The target is a type II toxin-antitoxin system RelE/ParE family toxin from Embleya.

Target sequence: MARYRVQFTDSAENNIAKLPATRQRQIKSAADSALGSDPYGNGSSSVRGNRDRRDVTLANAILTYEVSPNVVVVTVVQVVAPFG

Starting antibody Fv, numbered sequentially along each chain: VH: EVQLVESGGGLVQPGGSLRLSCAASGFTLSNSVMNWVRQAPGKGLEWVGEINEILGVTTTHYAESVKGRFTISRDDSKNSLYLQMNSLKTEDTAVYYCARRVLTVVNGQFYASHFDPWGQGTTVTVSS VL: DIVMTQTPLSLSVTPGQPASISCKSSQSYDSDIFERFINWVLQKPGQSPQRLIYELSKRASGVPDRFSGSGSGTDFTLKISRVEAEDVGVYYCMQTLQGTTFGQGTKLEIK

Predicted structure:
């Protein structure tokens, strides 16, 4: 099974930058570990039937991401942390 | 049956202090995300603040209008939530409700949330 | 803060007729995340708020099936297919995704 490279858009980076430094590290680490290993797992859900656009909760944050299987990349496009 | 009962409301002058209580029954309050919401006479609902505890770490968040003046706390032994209100203003006059934020979990992960139950409310009147 | 804007703010309905309340958010998300955190509460006269609809469209226990919630993006709707006398009160939409904010409320009255 190929390991995916996990990257963040400028928008997702801006979402994360609003959080305490500890939370930023937790979210990025969880994304790299979970989505890098299995971008279709982790209890994630397809966004409106698109298998390669997904939502997942990791480290008490909700991440929206796109999977690019042909180039083995995950791109996180949005991060929401309802509890900080 | 899950229930919340507020108490401690009353008449207080501007600049005064008051402590509201919210007693929980039918669930363990310390395992829950708890909120205060207020409603000024004839007005809509306004969120006041939230207390949460995950793995022994307590966090609180407040509406800007009350930050620095109001403090949310809880007492696990009494299964009770508190709102300490200091430096009260006339615009703090409202019915104060406590409410539990219910978390929906899917595949072991937080998925959604909503408020249930709400208490009956306790009235705070701040007037000179 | 996410602003939730309800229309109309007041509704007067003949019993048996439908009612519809709109709730529009100031912020959108390109996914169905936000919809999961859209809720409706009802405050009957002299009572505290009570859960009506949660997770966009799920009815709370005891809420009749004449109540339905729907929407996507920034536009959300509560419909009552046939209004009854016990439906009087103030209806609030609310979101719990980023902070917690409420619409202004819609007062439903019987003609």
């Amino acid at each position: 099974m190929a390991r995916y490279r996990v990257q963040f858009t400028d928008s997702a980076e801006n979402n994360i930058a609003k959080l305490p430094a500890t939370r930023q590290r937790q979210i990025k680490s969880a994304a790299d570990s979970a989505l890098g290993s299995d971008p279709y797992g982790n209890g994630s859900s397809s966004v409106r039937g698109n298998r390669d656009r997904r939502d997942v909760t990791l480290a008490n944050a909700i991440l929206t991401y796109e999977v690019s299987p042909n180039v083995v990349v995950v791109t996180v496009v949005q991060v929401v942390a309802p509890f900080g | 049956e899950v229930q919340l009962v507020e108490s401690g409301g009353g008449l207080v002058q501007p600049g005064g202090s008051l402590r509201l209580s919210c007693a929980a029954s039918g669930f363990t309050l310390s395992n829950s995300v708890m909120n205060w919401v207020r409603q000024a006479p004839g007005k809509g609902l306004e969120w006041v603040g939230e207390i949460n505890e995950i793995l022994g770490v307590t966090t609180t968040h407040y509406a800007e209008s009350v930050k620095g003046r109001f403090t949310i706390s809880r007492d696990d032994s009494k299964n009770s939530l508190y709102l300490q209100m200091n430096s009260l203003k006339t615009e703090d006059t409202a019915v104060y409700y406590c409410a539990r934020r219910v978390l929906t979990v899917v595949n072991g992960q937080f998925y959604a949330s909503h408020f249930d139950p709400w208490g009956q409310g306790t009235t705070v009147t701040v007037s000179s | 803060d996410i602003v939730m804007t309800q229309t109309p703010l007041s509704l007067s309905v003949t019993p048996g007729q439908p009612a519809s309340i709109s709730c529009k958010s100031s912020q959108s998300y390109d996914s169905d995340i936000f919809e999961r955190f859209i809720n409706w509460v009802l405050q009957k006269p002299g009572q505290s708020p009570q859960r009506l609809i949660y997770e966009l469209s799920k009815r709370a226990s005891g809420v009749p099936d004449r109540f339905s919630g729907s929407g996507s993006g920034t536009d959300f709707t509560l419909k009552i297919s046939r209004v009854e006398a016990e439906d009087v009160g103030v209806y609030y939409c609310m979101q719990t995704l980023q902070g917690t904010t409420f619409g202004q409320g819609t007062k439903l009255e019987i003609k």

Every structure and every judgment of binding here comes from prediction, not measurement.

The first mutant carries VH R101M, replacing a CDR-H3 arginine that rests against target F83. This variant is predicted to be a much weaker binder than the parent sequence. It cannot be placed reliably on the target, so its contacts are unknown. Methionine keeps a long aliphatic chain, which suggests that the arginine's charge or hydrogen bonding matters.

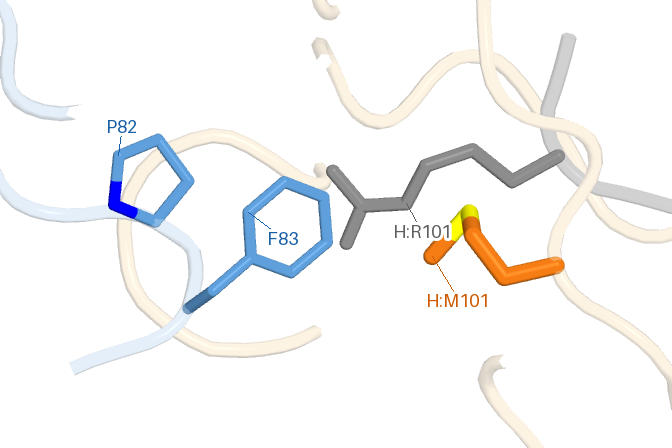
VH R101M beside target P82 and F83, with the old side chain gray, the new one orange and target residues blue. Dashes in these pictures mark polar contacts in a single prediction; the text goes by what most predictions agree on, which may be fewer bonds.

VL S31V changes a CDR-L1 serine lying against target V47 and T64. The prediction: a much worse binder. No dependable binding mode emerges. Valine trades a hydroxyl for a branched hydrocarbon, and the site may prefer a small polar group.

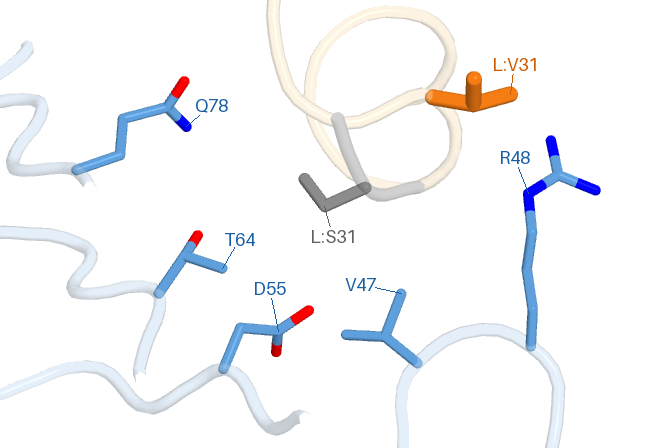
VL S31V with target V47, R48, D55, T64 and Q78.

The next mutant combines VH R101K and VH L103V, both at residues touching target F83, with VL L97D, at a leucine touching target V80. Owing to these swaps, the modelled complex weakens greatly. Its geometry is uncertain. Shorter side chains around the phenyl ring and a carboxylate beside a valine could each be costly, but their effects cannot be separated.

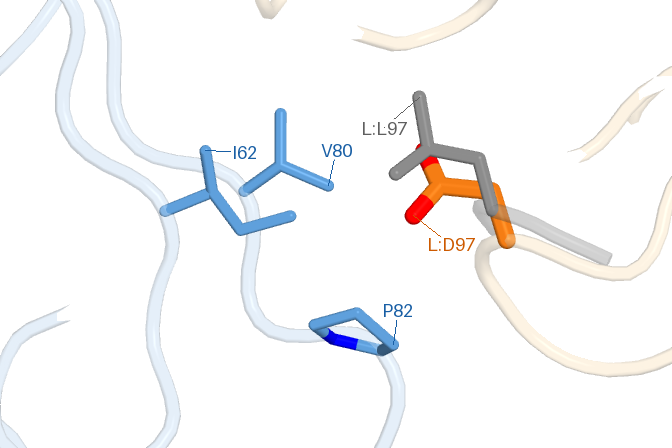
VL L97D laid onto the earlier design's pose, near target I62, V80 and P82.

VH H114D, VL D30E and VL I33L come together. The histidine has no stable target contact, the aspartate's backbone hydrogen-bonds to target R53, and the isoleucine meets target D55 and I62. This variant is expected to bind more weakly than the parent sequence. The pose shifts: VL E30 gains contacts, including a salt bridge to target R53, but VL L33 loses target I62. VH R101 leaves target F83, and VH Q109 and F110 lose their links to target T57. These losses may outweigh the gains.

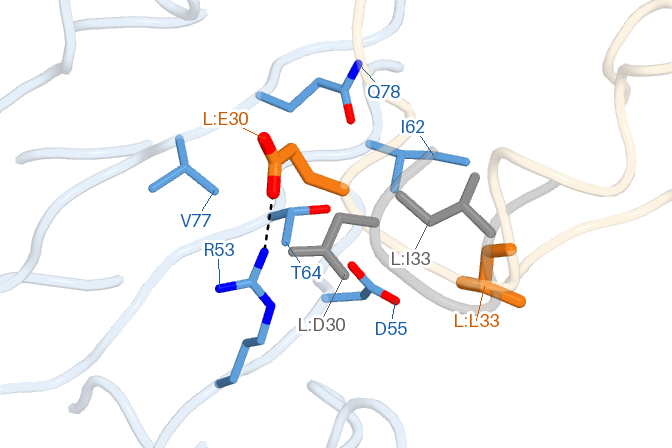
VL D30E and I33L among target R53, D55, I62, T64, V77 and Q78.

VL Y29L, D30S, S31F and I33T rewrite much of CDR-L1. On the target, the tyrosine touches Q78 and V80, the aspartate R53, the serine V47 and T64, and the isoleucine D55 and I62. The computed result: a far worse binder. No trustworthy pose is available to explain it, although changing so many sizes and polarities plausibly spoils the loop's fit against the target's strands.

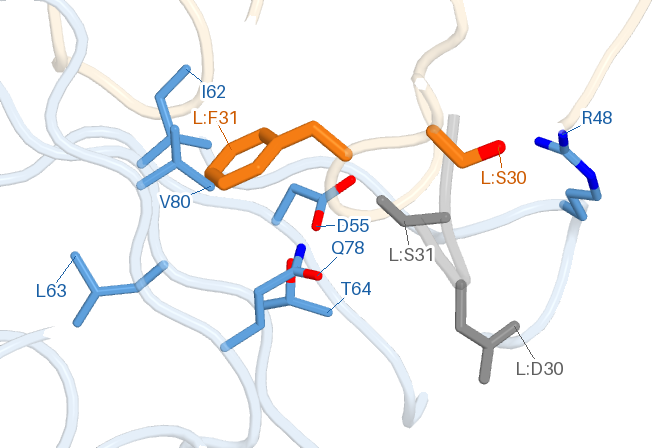
VL S31F and D30S superposed on the earlier design's pose, with target residues including R48, D55, T64 and Q78.

Another mutant joins VH R101K and L103T, both beside target F83, to VL S31R and I33V, where the serine contacts target V47 and T64 and the isoleucine target D55 and I62. With these swaps, the complex is predicted to weaken. The new side chains cannot be located with confidence. Both CDR-H3 and CDR-L1 are altered, and either could be responsible.

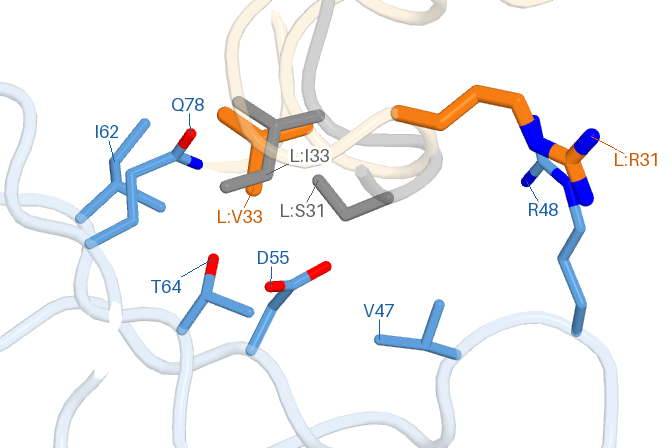
VL S31R and I33V laid onto the earlier design's pose, near target V47, D55, I62 and T64.

VH F110D replaces a phenylalanine that lies against target P82 and F83 and hydrogen-bonds through its backbone to target T57. The variant is a weaker predicted binder than the parent sequence. Aspartate retains the backbone bond and target F83 but loses target P82. CDR-H2 gains contacts, while VH V33 and VL Y29 and D30 lose some. An aromatic ring probably suits this nonpolar patch better than a charge.

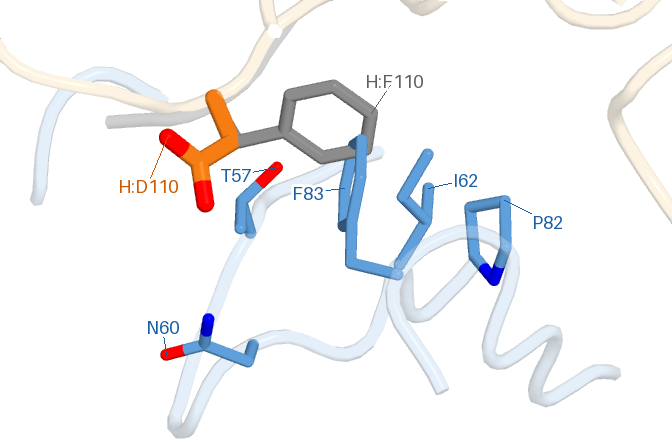
VH F110D with target T57, N60, I62, P82 and F83.

VH L55D, L103Y and V106I accompany VL D32N. VH L55 and V106 have no persistent partner, VH L103 touches target F83, and VL D32 forms a salt bridge with target R48 while sitting near the like-charged target D55. The prediction: a much worse binder. The pose is unresolved. Losing the salt bridge or crowding target F83 might cost more than relieving the repulsion returns.

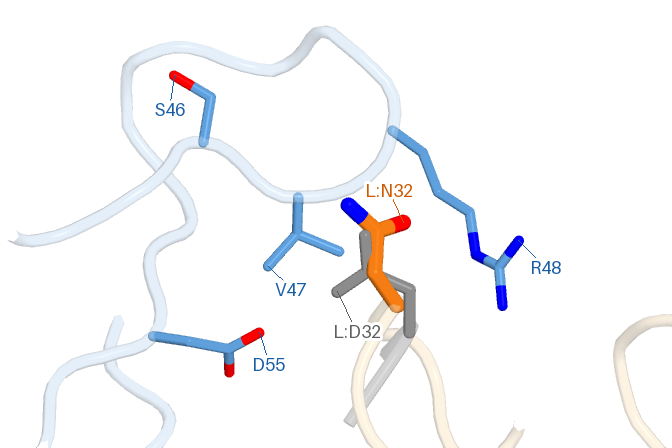
VL D32N near target S46, V47, R48 and D55.

VL D30E is next made alone, at the aspartate whose backbone bonds to target R53. Owing to this swap, the modelled complex strengthens greatly. Glutamate keeps that bond, adds a salt bridge to target R53 and a backbone bond to target Q78, and lies against target V77 and Q78. VH Q109 and F110 also gain contacts, though VL F37 leaves target I62. The extra methylene probably lets the loop settle more favorably while keeping its charge. This mutant becomes the parent sequence.

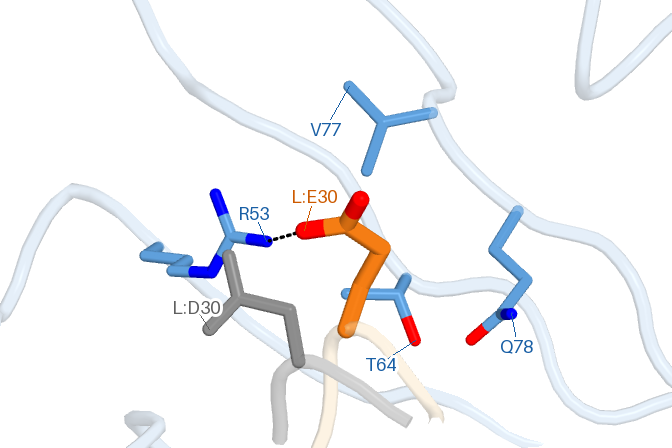
VL D30E with target R53, T64, V77 and Q78.

VH L55E alters a CDR-H2 leucine that only grazes target R23, Q26 and N60. The variant is about the same as the parent sequence in predicted binding. Glutamate finds no lasting partner, suggesting that this peripheral side chain contributes little. The parent sequence is retained.

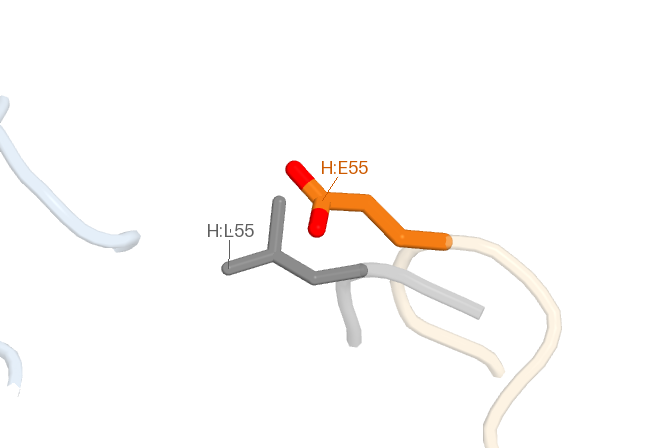
VH L55E, with the old binder laid onto the new pose and no target residue close enough to draw.

VH N52Y and L55Y are combined with VL S28G. The asparagine contacts target F83, the leucine skims target R23, Q26 and N60, and the serine brushes target Q78. The computed outcome: a worse binder. VH Y52 stays against target F83 and bonds to its backbone, VH Y55 has no stable contact, and VL G28 remains marginal. These contacts do not explain the decline.

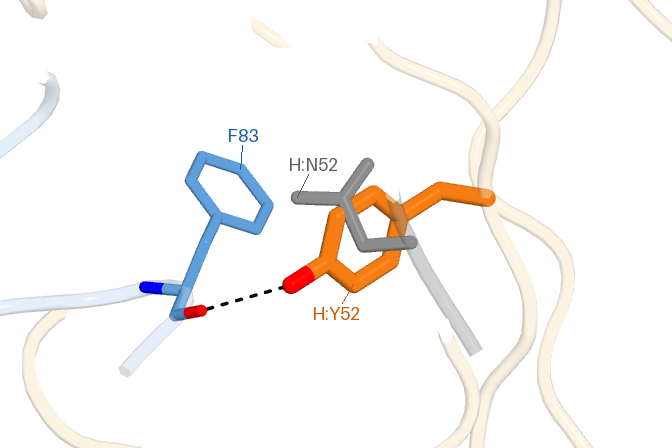
VH N52Y beside target F83.

VH L55E returns with VH V102T, L103P and A112G. VH L55 sits at the interface's edge and VH L103 against target F83, while the other two make no regular target contact. With these swaps, the complex is predicted to strengthen. VH P103 still meets target F83, and VH E55 lightly touches target Q26 and N60. CDR-H2 engages further: VH N52 bonds to the backbone of target F83, and VH I54 and V57 reach target G84 and T22, respectively. Some contacts lapse, including VH F110 with target P82. Since VH L55E alone is neutral, reshaping of CDR-H3 is a plausible cause, but no swap is isolated. All four enter the parent sequence.

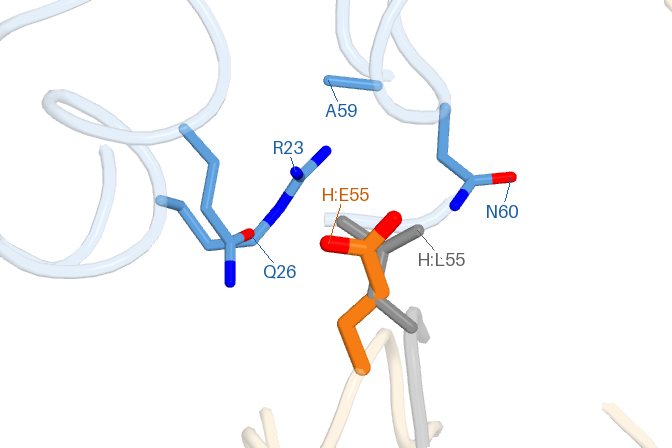
VH L55E with target R23, Q26, A59 and N60.

VH H114T changes a CDR-H3 histidine with no consistent target contact. This variant is expected to be a weaker binder than the parent sequence. Threonine makes no stable contact either. VH V57 loses target T22, VL F34 loses target I62, and VL Y29 trades its backbone bond with target R48 for contact with target Q78 and V80, while VH F110 regains target P82. The effect is presumably indirect.

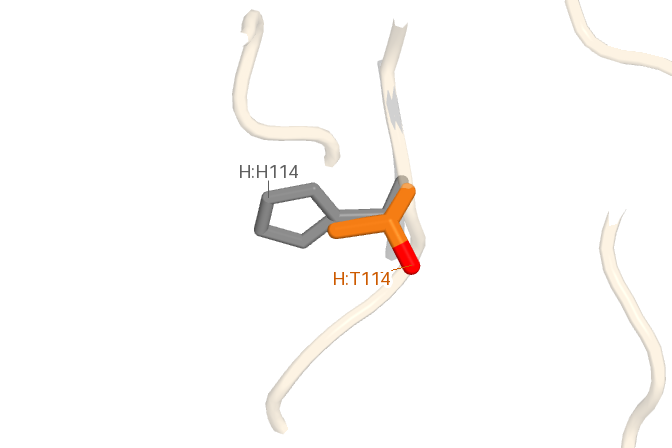
VH H114T, with no target residue near enough to show.

The same VH H114T swap is then joined by VH N31S and Y111R. Of the old residues, only the tyrosine reaches the target, faintly, at S45. The prediction: a better binder. None of the new residues holds a target contact, but VL I33 gains target D55 and I62, and VL F37 gains target F83. Because VH H114T alone is unfavorable, the benefit seems to need one or both companions, perhaps through loop positioning. All three are carried into the parent sequence.

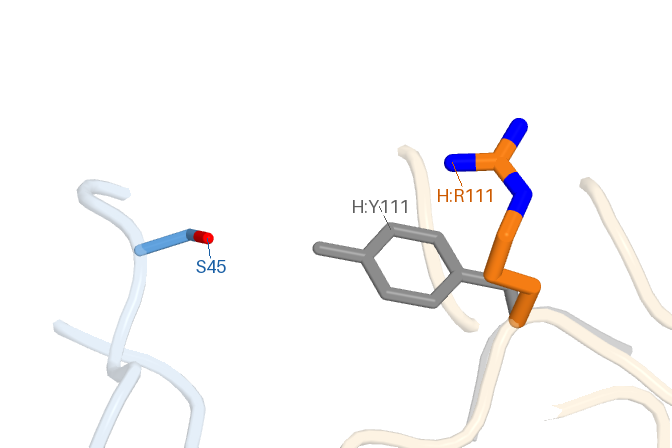
VH Y111R near target S45.

VL L97M replaces the CDR-L3 leucine resting on target V80. Owing to this swap, the modelled complex weakens. Methionine still touches that valine and VL D32 gains a bond to the backbone of target R48, but VL F34 loses target I62, Q78 and V80. Leucine's branched shape may support the neighboring hydrophobic packing better than a flexible chain does.

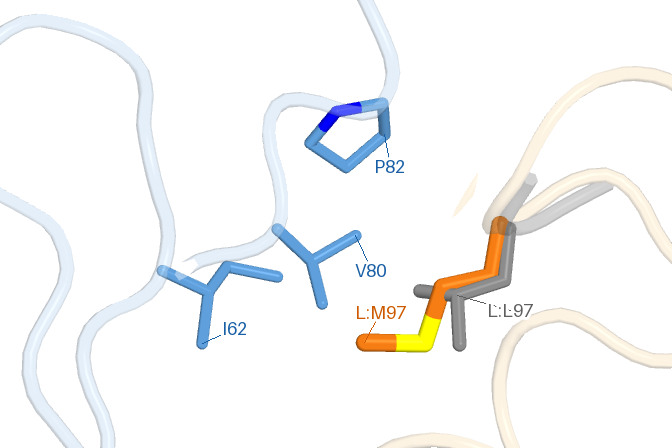
VL L97M with target I62, V80 and P82.

VL S31W removes a serine that now hydrogen-bonds to target D55. The variant is predicted to bind more weakly than the parent sequence. Tryptophan spreads across target V47, R53, T64 and V77 but gives up the hydrogen bond. VL Y29, I33 and F34 lose contacts with target R48, D55 and I62, respectively. As with valine, a small polar side chain appears to fit the loop better, despite the ring's wider reach.

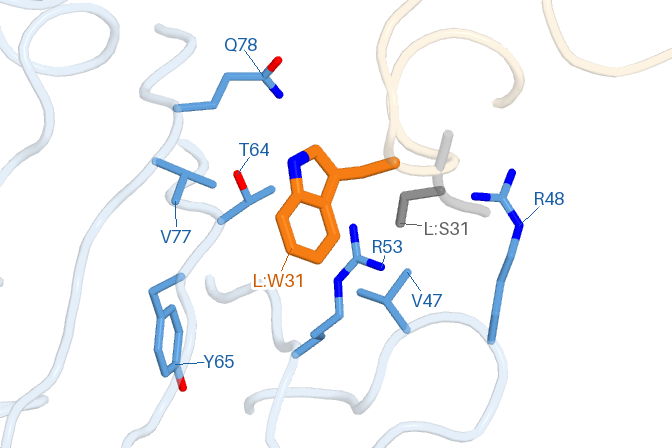
VL S31W among target residues including V47, R53, T64 and V77.

VH P103Q is combined with VL E30D, E35R and L97E. The proline touches target F83 and the leucine target V80, while target R48 receives a backbone bond from VL E30 and a salt bridge from VL E35. The computed result: a far worse binder. VH Q103 and VL E97 keep their neighbors, and VL D30 pairs with target R48. However, VL R35 makes no stable contact, and VL Y29 and D32 lose their bonds to target R48. Charge reversal near that arginine and an acid against target V80 are both plausible causes.

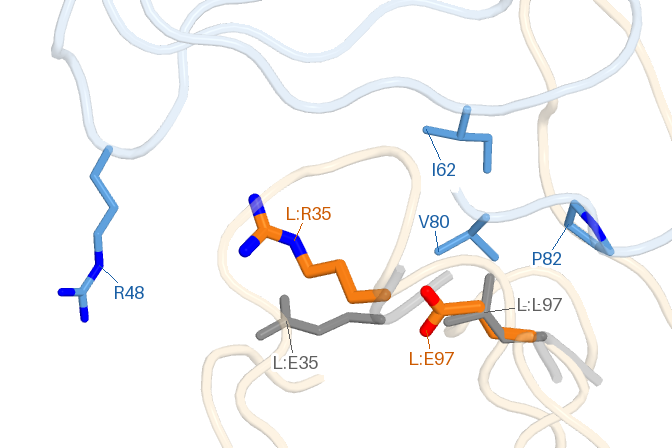
VL L97E and E35R with target R48, I62, V80 and P82.

VH P103Y comes with VL E30D, D32N and I33S. In the parent sequence, the proline meets target F83, both acidic residues engage target R48, and the isoleucine lies against target D55 and I62. With these swaps, the complex is expected to weaken greatly. VH Y103 keeps target F83, VL D30 forms salt bridges with target R48 and R53, and VL N32 and S33 hydrogen-bond to target D55. Yet the VL D32 salt bridge disappears, VL Y29 loses target R48, and VL F37 loses target F83. The new polar contacts apparently fail to compensate, though no single swap can be blamed.

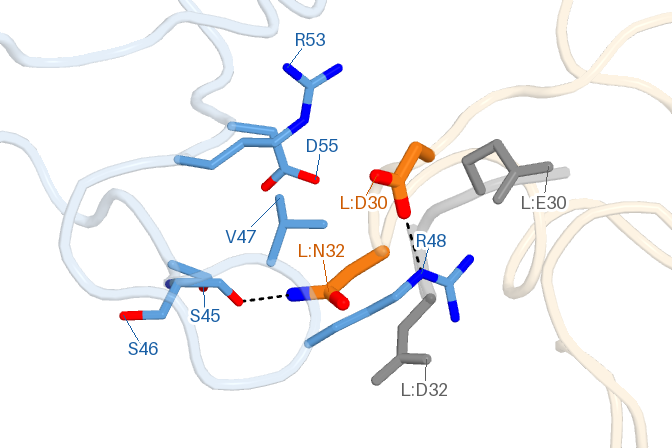
VL D32N and E30D near target S45, S46, V47, R48, R53 and D55.

The best design overall carries VH N31S, L55E, V102T, L103P, Y111R, A112G and H114T together with VL D30E. Its interface is modelled with confidence, and it is predicted to bind far better than the starting design.

Final sequence: VH: EVQLVESGGGLVQPGGSLRLSCAASGFTLSSSVMNWVRQAPGKGLEWVGEINEIEGVTTTHYAESVKGRFTISRDDSKNSLYLQMNSLKTEDTAVYYCARRTPTVVNGQFRGSTFDPWGQGTTVTVSS VL: DIVMTQTPLSLSVTPGQPASISCKSSQSYESDIFERFINWVLQKPGQSPQRLIYELSKRASGVPDRFSGSGSGTDFTLKISRVEAEDVGVYYCMQTLQGTTFGQGTKLEIK

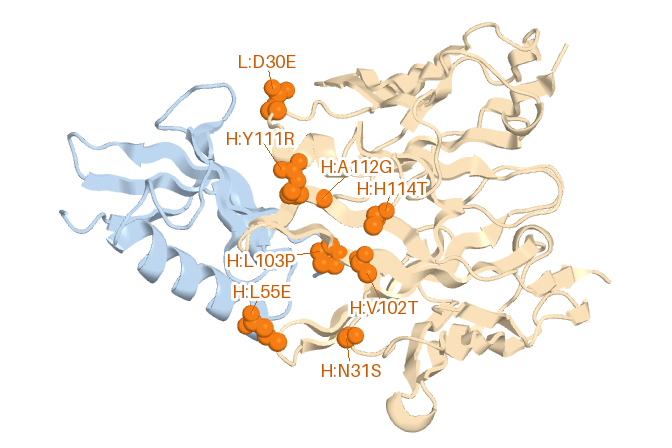
The whole final complex, with the target pale blue, the binder pale orange and side chains that differ from the start as orange spheres.

The predictions favor a binder that encloses target F83, here with VH V33, N52, I54, R101, P103, F110 and S113 and VL F37. Single swaps support arginine at VH 101, which in the final model bonds to the backbone of target P82, and phenylalanine over an acid at VH 110. VH Q109 and F110 also hydrogen-bond to target T57. Proline at VH 103 is favored only as part of a group of swaps, while peripheral VH 55 accepts leucine or glutamate.

On the light chain, the predictions favor an acidic CDR-L1 facing target R48, with salt bridges from VL D32 and E35. Glutamate at VL 30 gives the clearest single gain, although its modelled partner changes from target R53 to R48 as other swaps accumulate. VL 31 does best as a small polar serine beside target D55, and hydrophobic VL I33, F34, F37 and L97 cover target I62 and V80, with leucine preferred to methionine at VL 97. The changes to avoid are larger nonpolar side chains at VL 31, loss of the VH 101 arginine or VH 110 ring and, on the less certain evidence of combined swaps, removal of the acids around target R48 or placement of a charge against target V80.